# Designing a nanobody against the pilus assembly protein PilZ

A tryptophan stands out on the strands of this PilZ protein from Sphingomonadaceae, with a glutamate and several arginines sharing the surface around it. The binder is a 118-residue nanobody, numbered sequentially rather than by an antibody scheme.

Target: MGREALNQRDNRRAMRLDVRLAAGLREPGSSQRFDVDVIDLSVVGFRCETSFTLVTGSAVFVTIPGLGPLECTVAWRRGYIYGCEFDRPLHNAVFDHIAAQHRKL

Starting nanobody: EVQLQASGGGLVQPGGSLRLSCAASGITVSTYGMSWYRQAPGKQREVVATINLAGSTTYQDSVEGRFTISRDMAKNTVYLQMNSLKPEDTAVYFCNAYLWGDDEYNYWGQGTQVTVSS

Computed backbone of the complex, before any changes:
């Protein structure tokens, strides 16, 4: 964590946490929630599994347990797996909180 | 085929400015994360600036306040405006495009040399 910031390396993907989190996605302006399983997470984005069809390039809100809705963008799809990027990277403290509660190896 | 064409490097005095350009083809610059990296002699390549899908920017601490990453959607080009240049900014600068979470999509341009010397 601190070493990453101090070393100024490209580590946007270096801090992936393997998880299995039940989460919700919601399109802006809709009350309908799509259930997804988050399968990994970093400060910059996450991958999730769902049978619902999401449009790449679209904006969605993700609700991760213990956090309020977070703005993100659907980046890509491969089968039932989607890659999503947080519109603003998570603060390190938020990521550490998730890691402490949900770390699975 | 994806191509990233980096340009705009050169020799500049300390305190000077340069603007690097990365013209993209084969992708739309808004559908990828776009970054500038640099590599000084004898050092590892390091990220300098990133602009993400939503347009949010992040910077290496040593350049924050001096460098600005931006993109021009009409020209499908990403820029790095470098102000208040210092000798330690001397490096080869590279443009990068990638999709987070998909390691197979990671594209690099050729480097452009920036030399800051009095």
């Amino acid at each position: 964590m601190g070493r990453e910031a101090l070393n100024q390396r490209d580590n946007r993907r270096a801090m992936r946490l393997d998880v299995r989190l039940a989460a919700g996605l919601r399109e802006p302006g809709s009350s309908q929630r799509f259930d997804v399983d988050v399968i990994d997470l970093s400060v910059v984005g996450f991958r999730c599994e769902t049978s619902f069809t999401l449009v790449t390039g679209s904006a969605v809100f993700v609700t991760i347990p213990g956090l309020g809705p977070l703005e993100c963008t659907v980046a890509w799809r491969r089968g039932y797996i989607y890659g999503c990027e947080f519109d603003r990277p998570l603060h390190n403290a938020v990521f550490d909180h998730i890691a402490a509660q949900h770390r699975k190896l | 085929e994806v191509q990233l064409q980096a340009s705009g490097g050169g020799l500049v005095q300390p305190g000077g400015s340069l603007r690097l350009s990365c013209a993209a083809s084969g992708i739309t610059v808004s559908t990828y994360g776009m970054s500038w990296y640099r590599q000084a002699p004898g050092k590892q390549r390091e990220v300098v600036a990133t602009i993400n899908l939503a347009g949010s920017t992040t910077y290496q601490d040593s350049v924050e306040g001096r460098f600005t990453i931006s993109r021009d959607m009409a020209k499908n080009t990403v820029y790095l405006q470098m102000n208040s240049l210092k000798p330690e900014d001397t490096a080869v600068y590279f443009c990068n495009a990638y999709l987070w979470g998909d390691d197979e999509y990671n594209y690099w341009g050729q480097g452009t040399q920036v030399t800051v010397s009095s």

All structures and effects here come from a structural model, so they are plausible predictions that no experiment has checked.

At the start, the nanobody's CDR3 lies against that tryptophan, W76, while CDR2 meets the target's T73, A75 and E85 to D87. Each trial is compared with the baseline, the best design so far. Mutations always refer to the nanobody.

## The target's loops and strands

Trial 1 is T50Q, at a CDR2 threonine with no steady target contact. Computed binding goes up, and Q50 joins the baseline. The pose shifts, and the glutamine packs against the target's D10 and N11, hydrogen bonding to D10 and the backbone of N11. Its longer polar side chain probably spans a gap that threonine cannot.

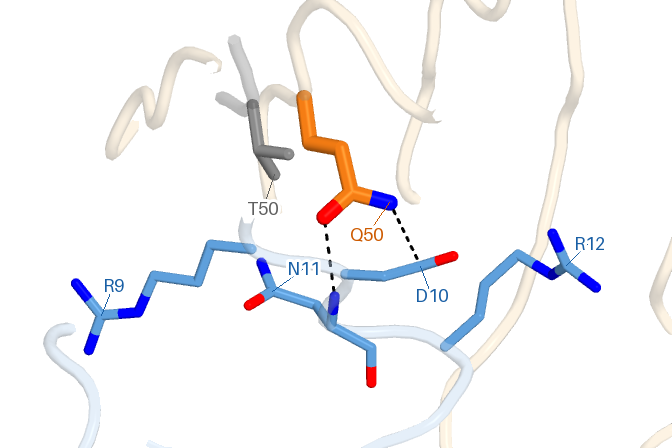
T50Q beside the target's R9 to R12, with the old side chain in gray, the new one in orange and target residues in blue. Only one of the repeated predictions is pictured each time, with dashes for its possible hydrogen bonds; the discussion ignores those that don't recur across predictions.

Trial 2, L99V, shortens a CDR3 leucine that rests on the target's W76. The predicted effect is strongly negative. Valine still touches W76, so the contacts alone don't explain the drop, though a shorter, beta-branched side chain may fit the ring less well.

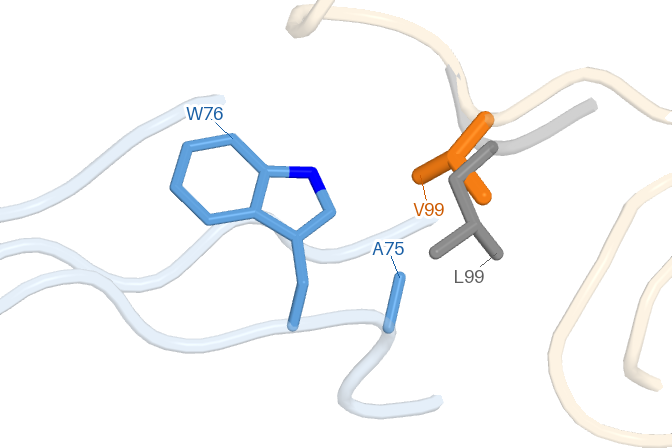
L99V with the target's A75 and W76.

Trial 3 makes S56H in CDR2, where serine only grazes the target's D87. The predicted effect is positive, and H56 is kept. The histidine lies against the target's R88 and P89, likely offering this loop a flat surface that serine lacks.

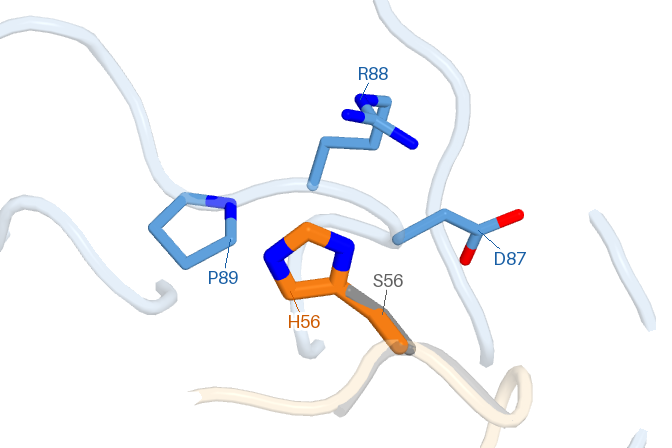
S56H with the target's D87, R88 and P89.

Trial 4 is L53F. This CDR2 leucine sits against the target's T73, A75 and E85, and its backbone hydrogen bonds to E85. Computed binding falls sharply. The model cannot place the variant reliably, perhaps because a rigid ring fits this patch poorly.

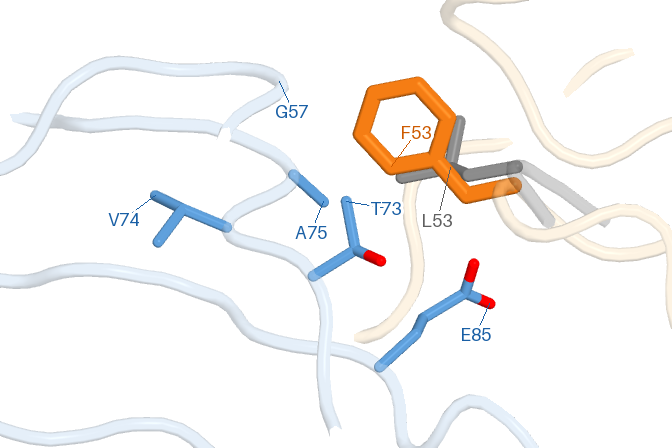
L53F near the target's T73, A75 and E85.

## CDR3 and the target's arginines

Trial 5, G101Y, adds a side chain where glycine brushes the target's R16, R47 and W76. Computed binding goes down. Tyrosine packs against those residues and the target's D40, with a hydrogen bond to D40. Since the added contacts don't pay off, the loop may depend on glycine's backbone freedom.

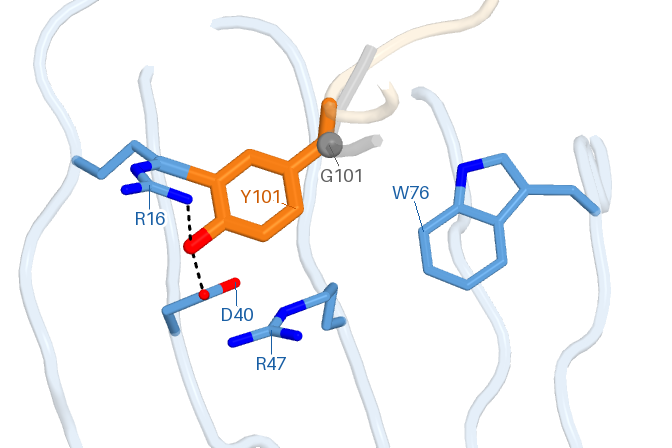
G101Y among the target's R16, D40, R47 and W76.

In trial 6, N106E replaces an asparagine in faint contact with the target's R12. The predicted effect is neutral, and the baseline stands. Glutamate forms a salt bridge with R12, and the nanobody's D103 gains one with R16. However, its Y98 loses contact with the target's N11 and its E104 loses a bridge to R78, so the changes may cancel.

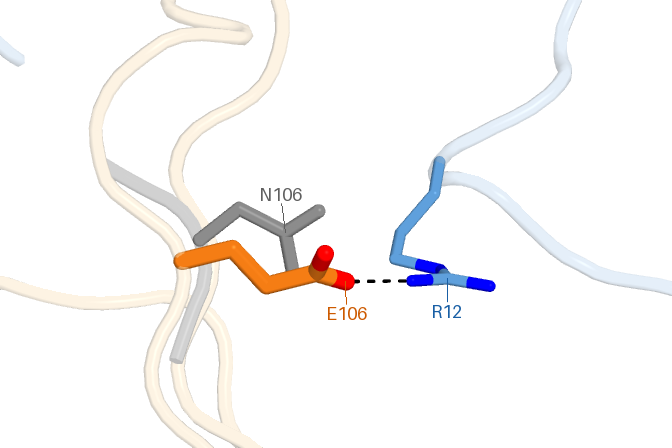
N106E and the target's R12.

Trial 7, D102S, removes an aspartate that touches the target's W76 and R78 and forms a salt bridge with the latter. Computed binding holds about level, so D102 stays. Serine keeps only the W76 contact, suggesting that the bridge contributes little.

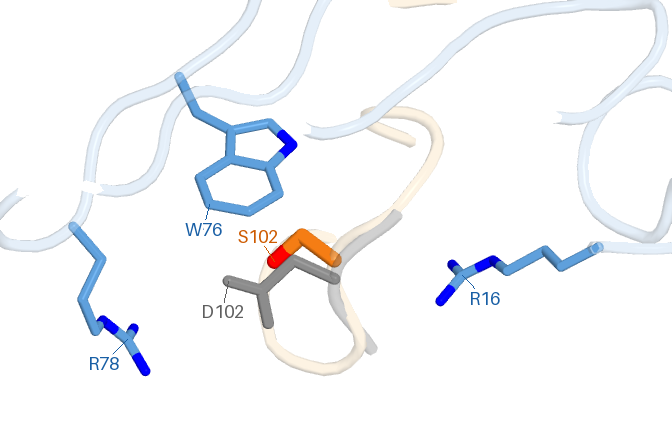
D102S with the target's R16, W76 and R78.

## CDR2 and the start of CDR3

Trial 8 combines N52V, L53A and Y98E. N52 packs on the target's E85 and hydrogen bonds to the backbone of F86 and D87, L53 covers the T73 and A75 patch, and Y98 leans on N11 and R12. The predicted effect is heavily negative, with no dependable pose. Both polar and nonpolar groups are removed, so no single mutation can be blamed.

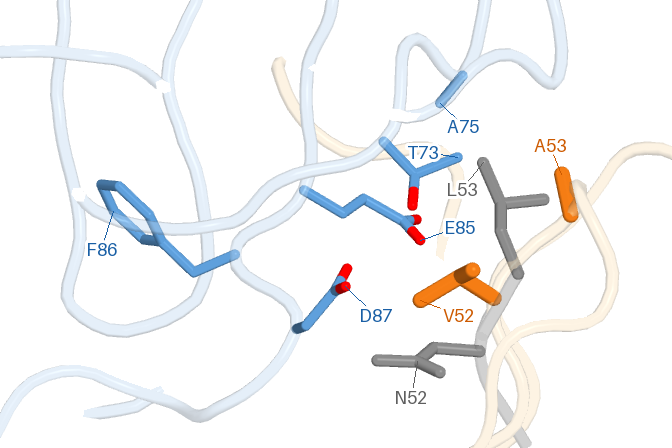
N52V and L53A near the target's T73, A75 and E85 to D87.

Trial 9, L53D, puts an acid where leucine meets the target's T73, A75 and E85. Computed binding drops steeply, and the placement becomes uncertain. Aspartate gives up nonpolar surface and would bring a negative charge near E85, either of which could hurt.

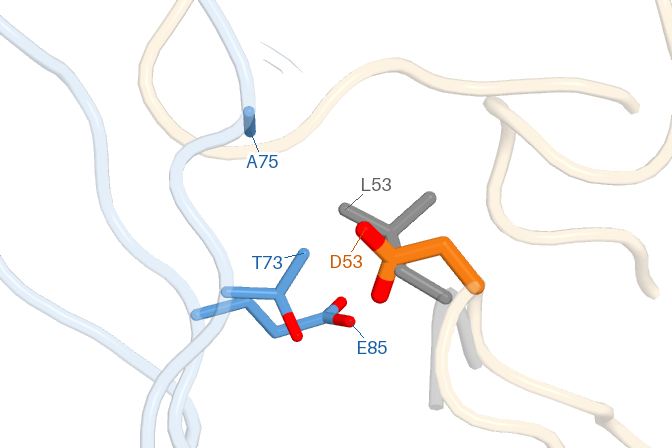
L53D laid onto the earlier design's pose, with the target's T73, A75 and E85.

Trial 10 makes T58P, Y98F and L99Y together. T58 in CDR2 skims the target's R9 and N11, Y98 touches N11 and R12, and L99 rests on W76. Again the predicted effect is large and negative. No reliable complex emerges, and the proline, the missing hydroxyl and the bulkier residue 99 are all possible causes.

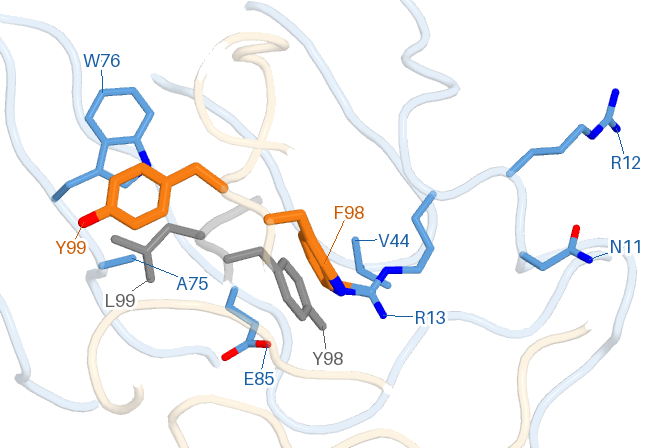
Y98F and L99Y near the target's N11, R12, W76 and E85.

Trial 11, L53G, strips away the side chain covering the target's T73, A75 and E85. Computed binding goes far down. Glycine makes only slight contact with E85, and a new hydrogen bond from the nanobody's Q50 to the target's N11 does not compensate. Together with phenylalanine and aspartate, this suggests the patch needs a nonpolar group of about leucine's size and shape.

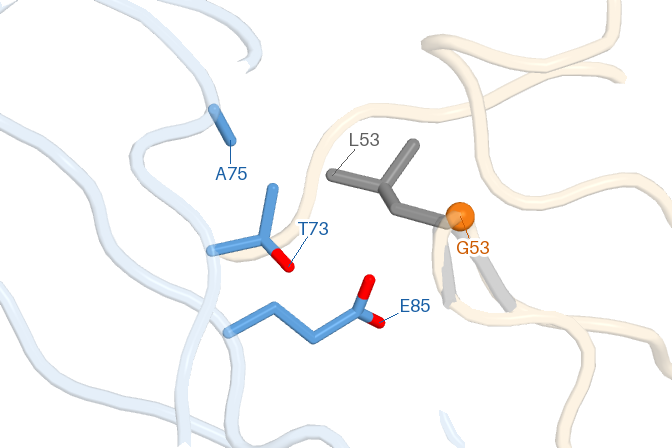
L53G with the target's T73, A75 and E85.

## The flanks at R78 and R12

Trial 12 is E104W, at a CDR3 glutamate that forms a salt bridge with the target's R78. The predicted effect is negative. Tryptophan packs on R78, but the pose moves, and the nanobody loses Y37's hydrogen bond to D10 and Y98's contact with N11. The cost may lie in those losses as well as in the missing charge.

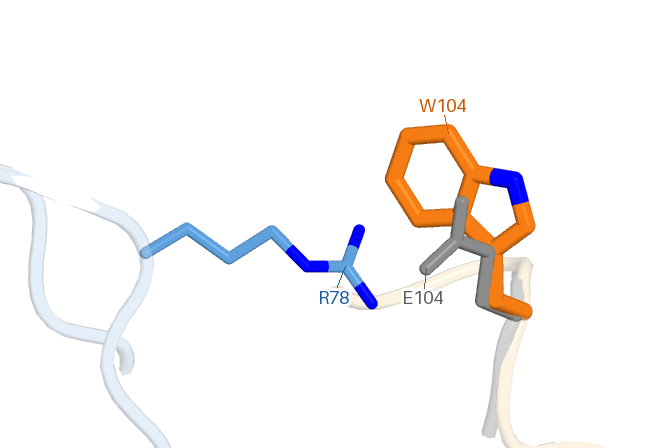
E104W and the target's R78.

Trial 13, N106W, replaces the asparagine that grazes the target's R12. Computed binding goes down by a wide margin. Tryptophan reaches D10 and R12 in a shifted pose. Since glutamate is tolerated here, the ring's bulk probably disturbs the fit.

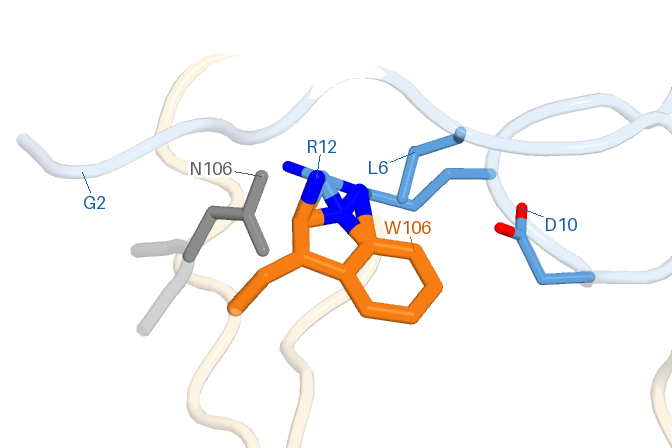
N106W with the target's G2, L6, D10 and R12.

Trial 14 tests Y98N, at the tyrosine lying against the target's N11 and R12. The predicted effect is sharply negative. Asparagine holds no lasting contact and the pose shifts, suggesting that the ring helps seat the nanobody against this loop.

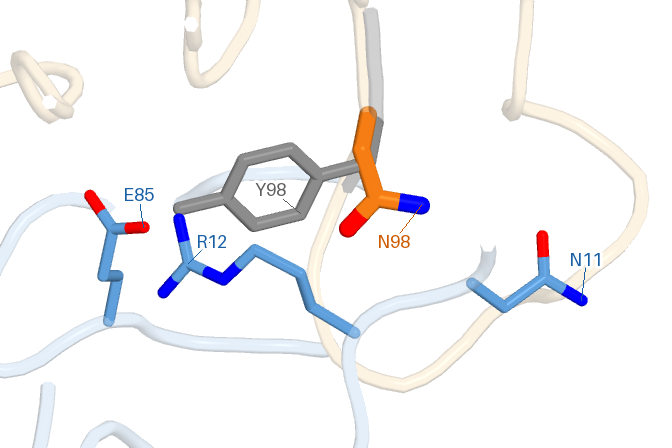
Y98N with the target's N11, R12 and E85.

## Around W76 and E85

Trial 15 combines L53A, L99T and N106D. The leucines cover the target's T73 and A75 patch and W76 respectively, while N106 brushes R12. Computed binding plunges, and the model settles on no trustworthy pose. Shrinking the leucines is a likely cause, given the single mutations at those positions, though this trial cannot separate the effects.

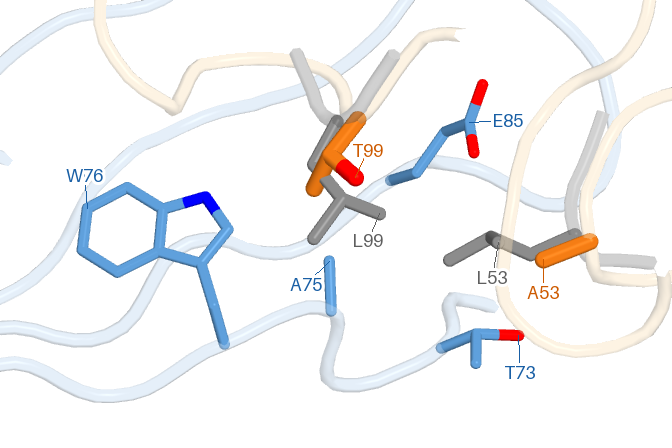
L53A and L99T near the target's T73, A75, W76 and E85.

Trial 16 brings together Y32N, W100T and N106D. Y32 in CDR1 has no steady contact, and N106 is only lightly on the target's R12. W100 packs on the target's R16, S42 and V44 to F46, hydrogen bonding to S42 and, through its own backbone, to W76. Computed binding goes up, and all three mutations enter the baseline.

T100 keeps the backbone bond, packs on V44 and E85, and hydrogen bonds to E85. D106 forms a salt bridge with R12, while N32 stays off the target. The nanobody's Q50 also gains a hydrogen bond to N11, and its D103 a bridge to R16. Similar bridges bring no net gain in trial 6, so the threonine may matter, but no variant isolates it.

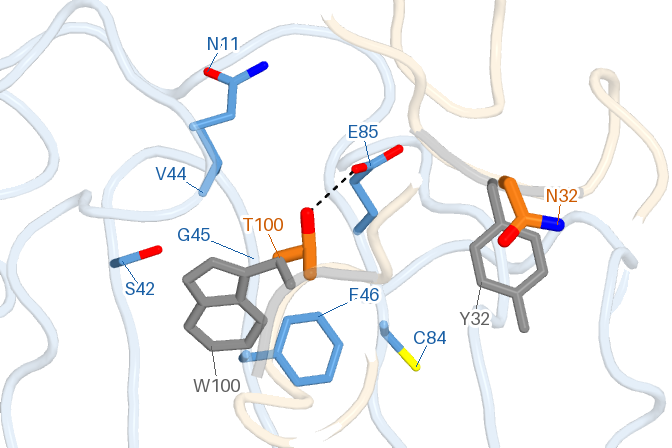
W100T and Y32N, with target residues including S42, V44, F46 and E85.

Trial 17, N52I, replaces the asparagine that packs on the target's E85 and bonds to the backbone of F86 and D87. The predicted effect is negative. Isoleucine touches E85 and D87, but its side chain cannot hydrogen bond, which probably explains the decline.

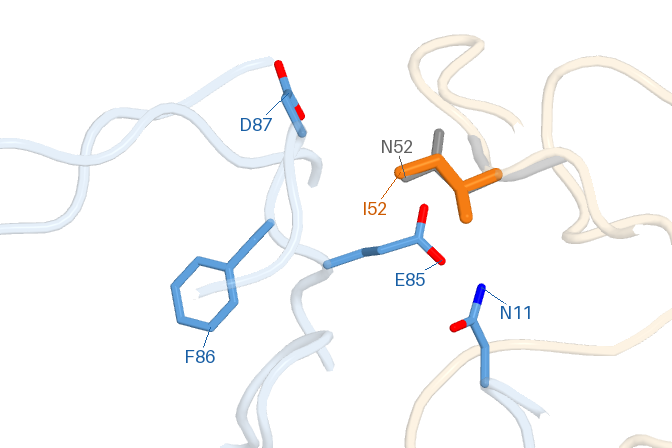
N52I with the target's N11, E85, F86 and D87.

## What the target wants

The best design is the one from trial 16, carrying Y32N, T50Q, S56H, W100T and N106D. Its computed binding is far above the start's, and its interface is modelled with confidence.

Final nanobody: EVQLQASGGGLVQPGGSLRLSCAASGITVSTNGMSWYRQAPGKQREVVAQINLAGHTTYQDSVEGRFTISRDMAKNTVYLQMNSLKPEDTAVYFCNAYLTGDDEYDYWGQGTQVTVSS

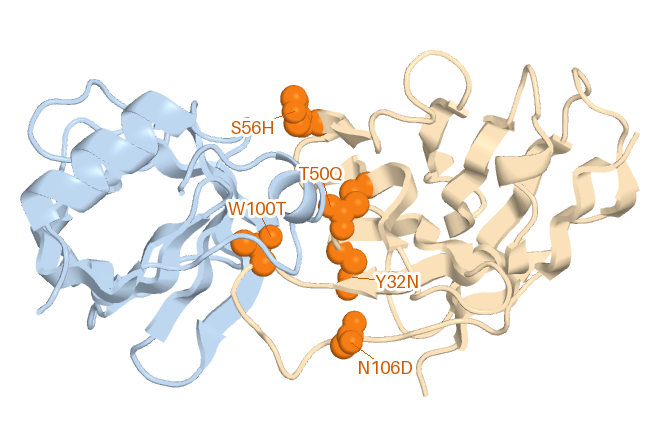
The final complex, with the target pale blue, the nanobody pale orange and side chains that differ from the start as orange spheres.

The predictions favor leucine at nanobody position 53 against the target's T73, A75 and E85, leucine at 99 against W76, and tyrosine at 98 against N11 and R12. Around these, they favor polar side chains with the right reach: Q50 for the target's D10 and N11, N52 for the backbone of F86 and D87, and H56 for R88 and P89. Threonine at 100 and aspartate at 106 are supported only in combination with Y32N.

Acidic CDR3 residues complement the target's arginines, but an individual salt bridge can come or go with little predicted effect. The predictions argue against shrinking residues 53, 98 or 99, putting a ring or an acid at 53, making 52 nonpolar, or adding large aromatics at 101, 104 or 106, even where these make new contacts.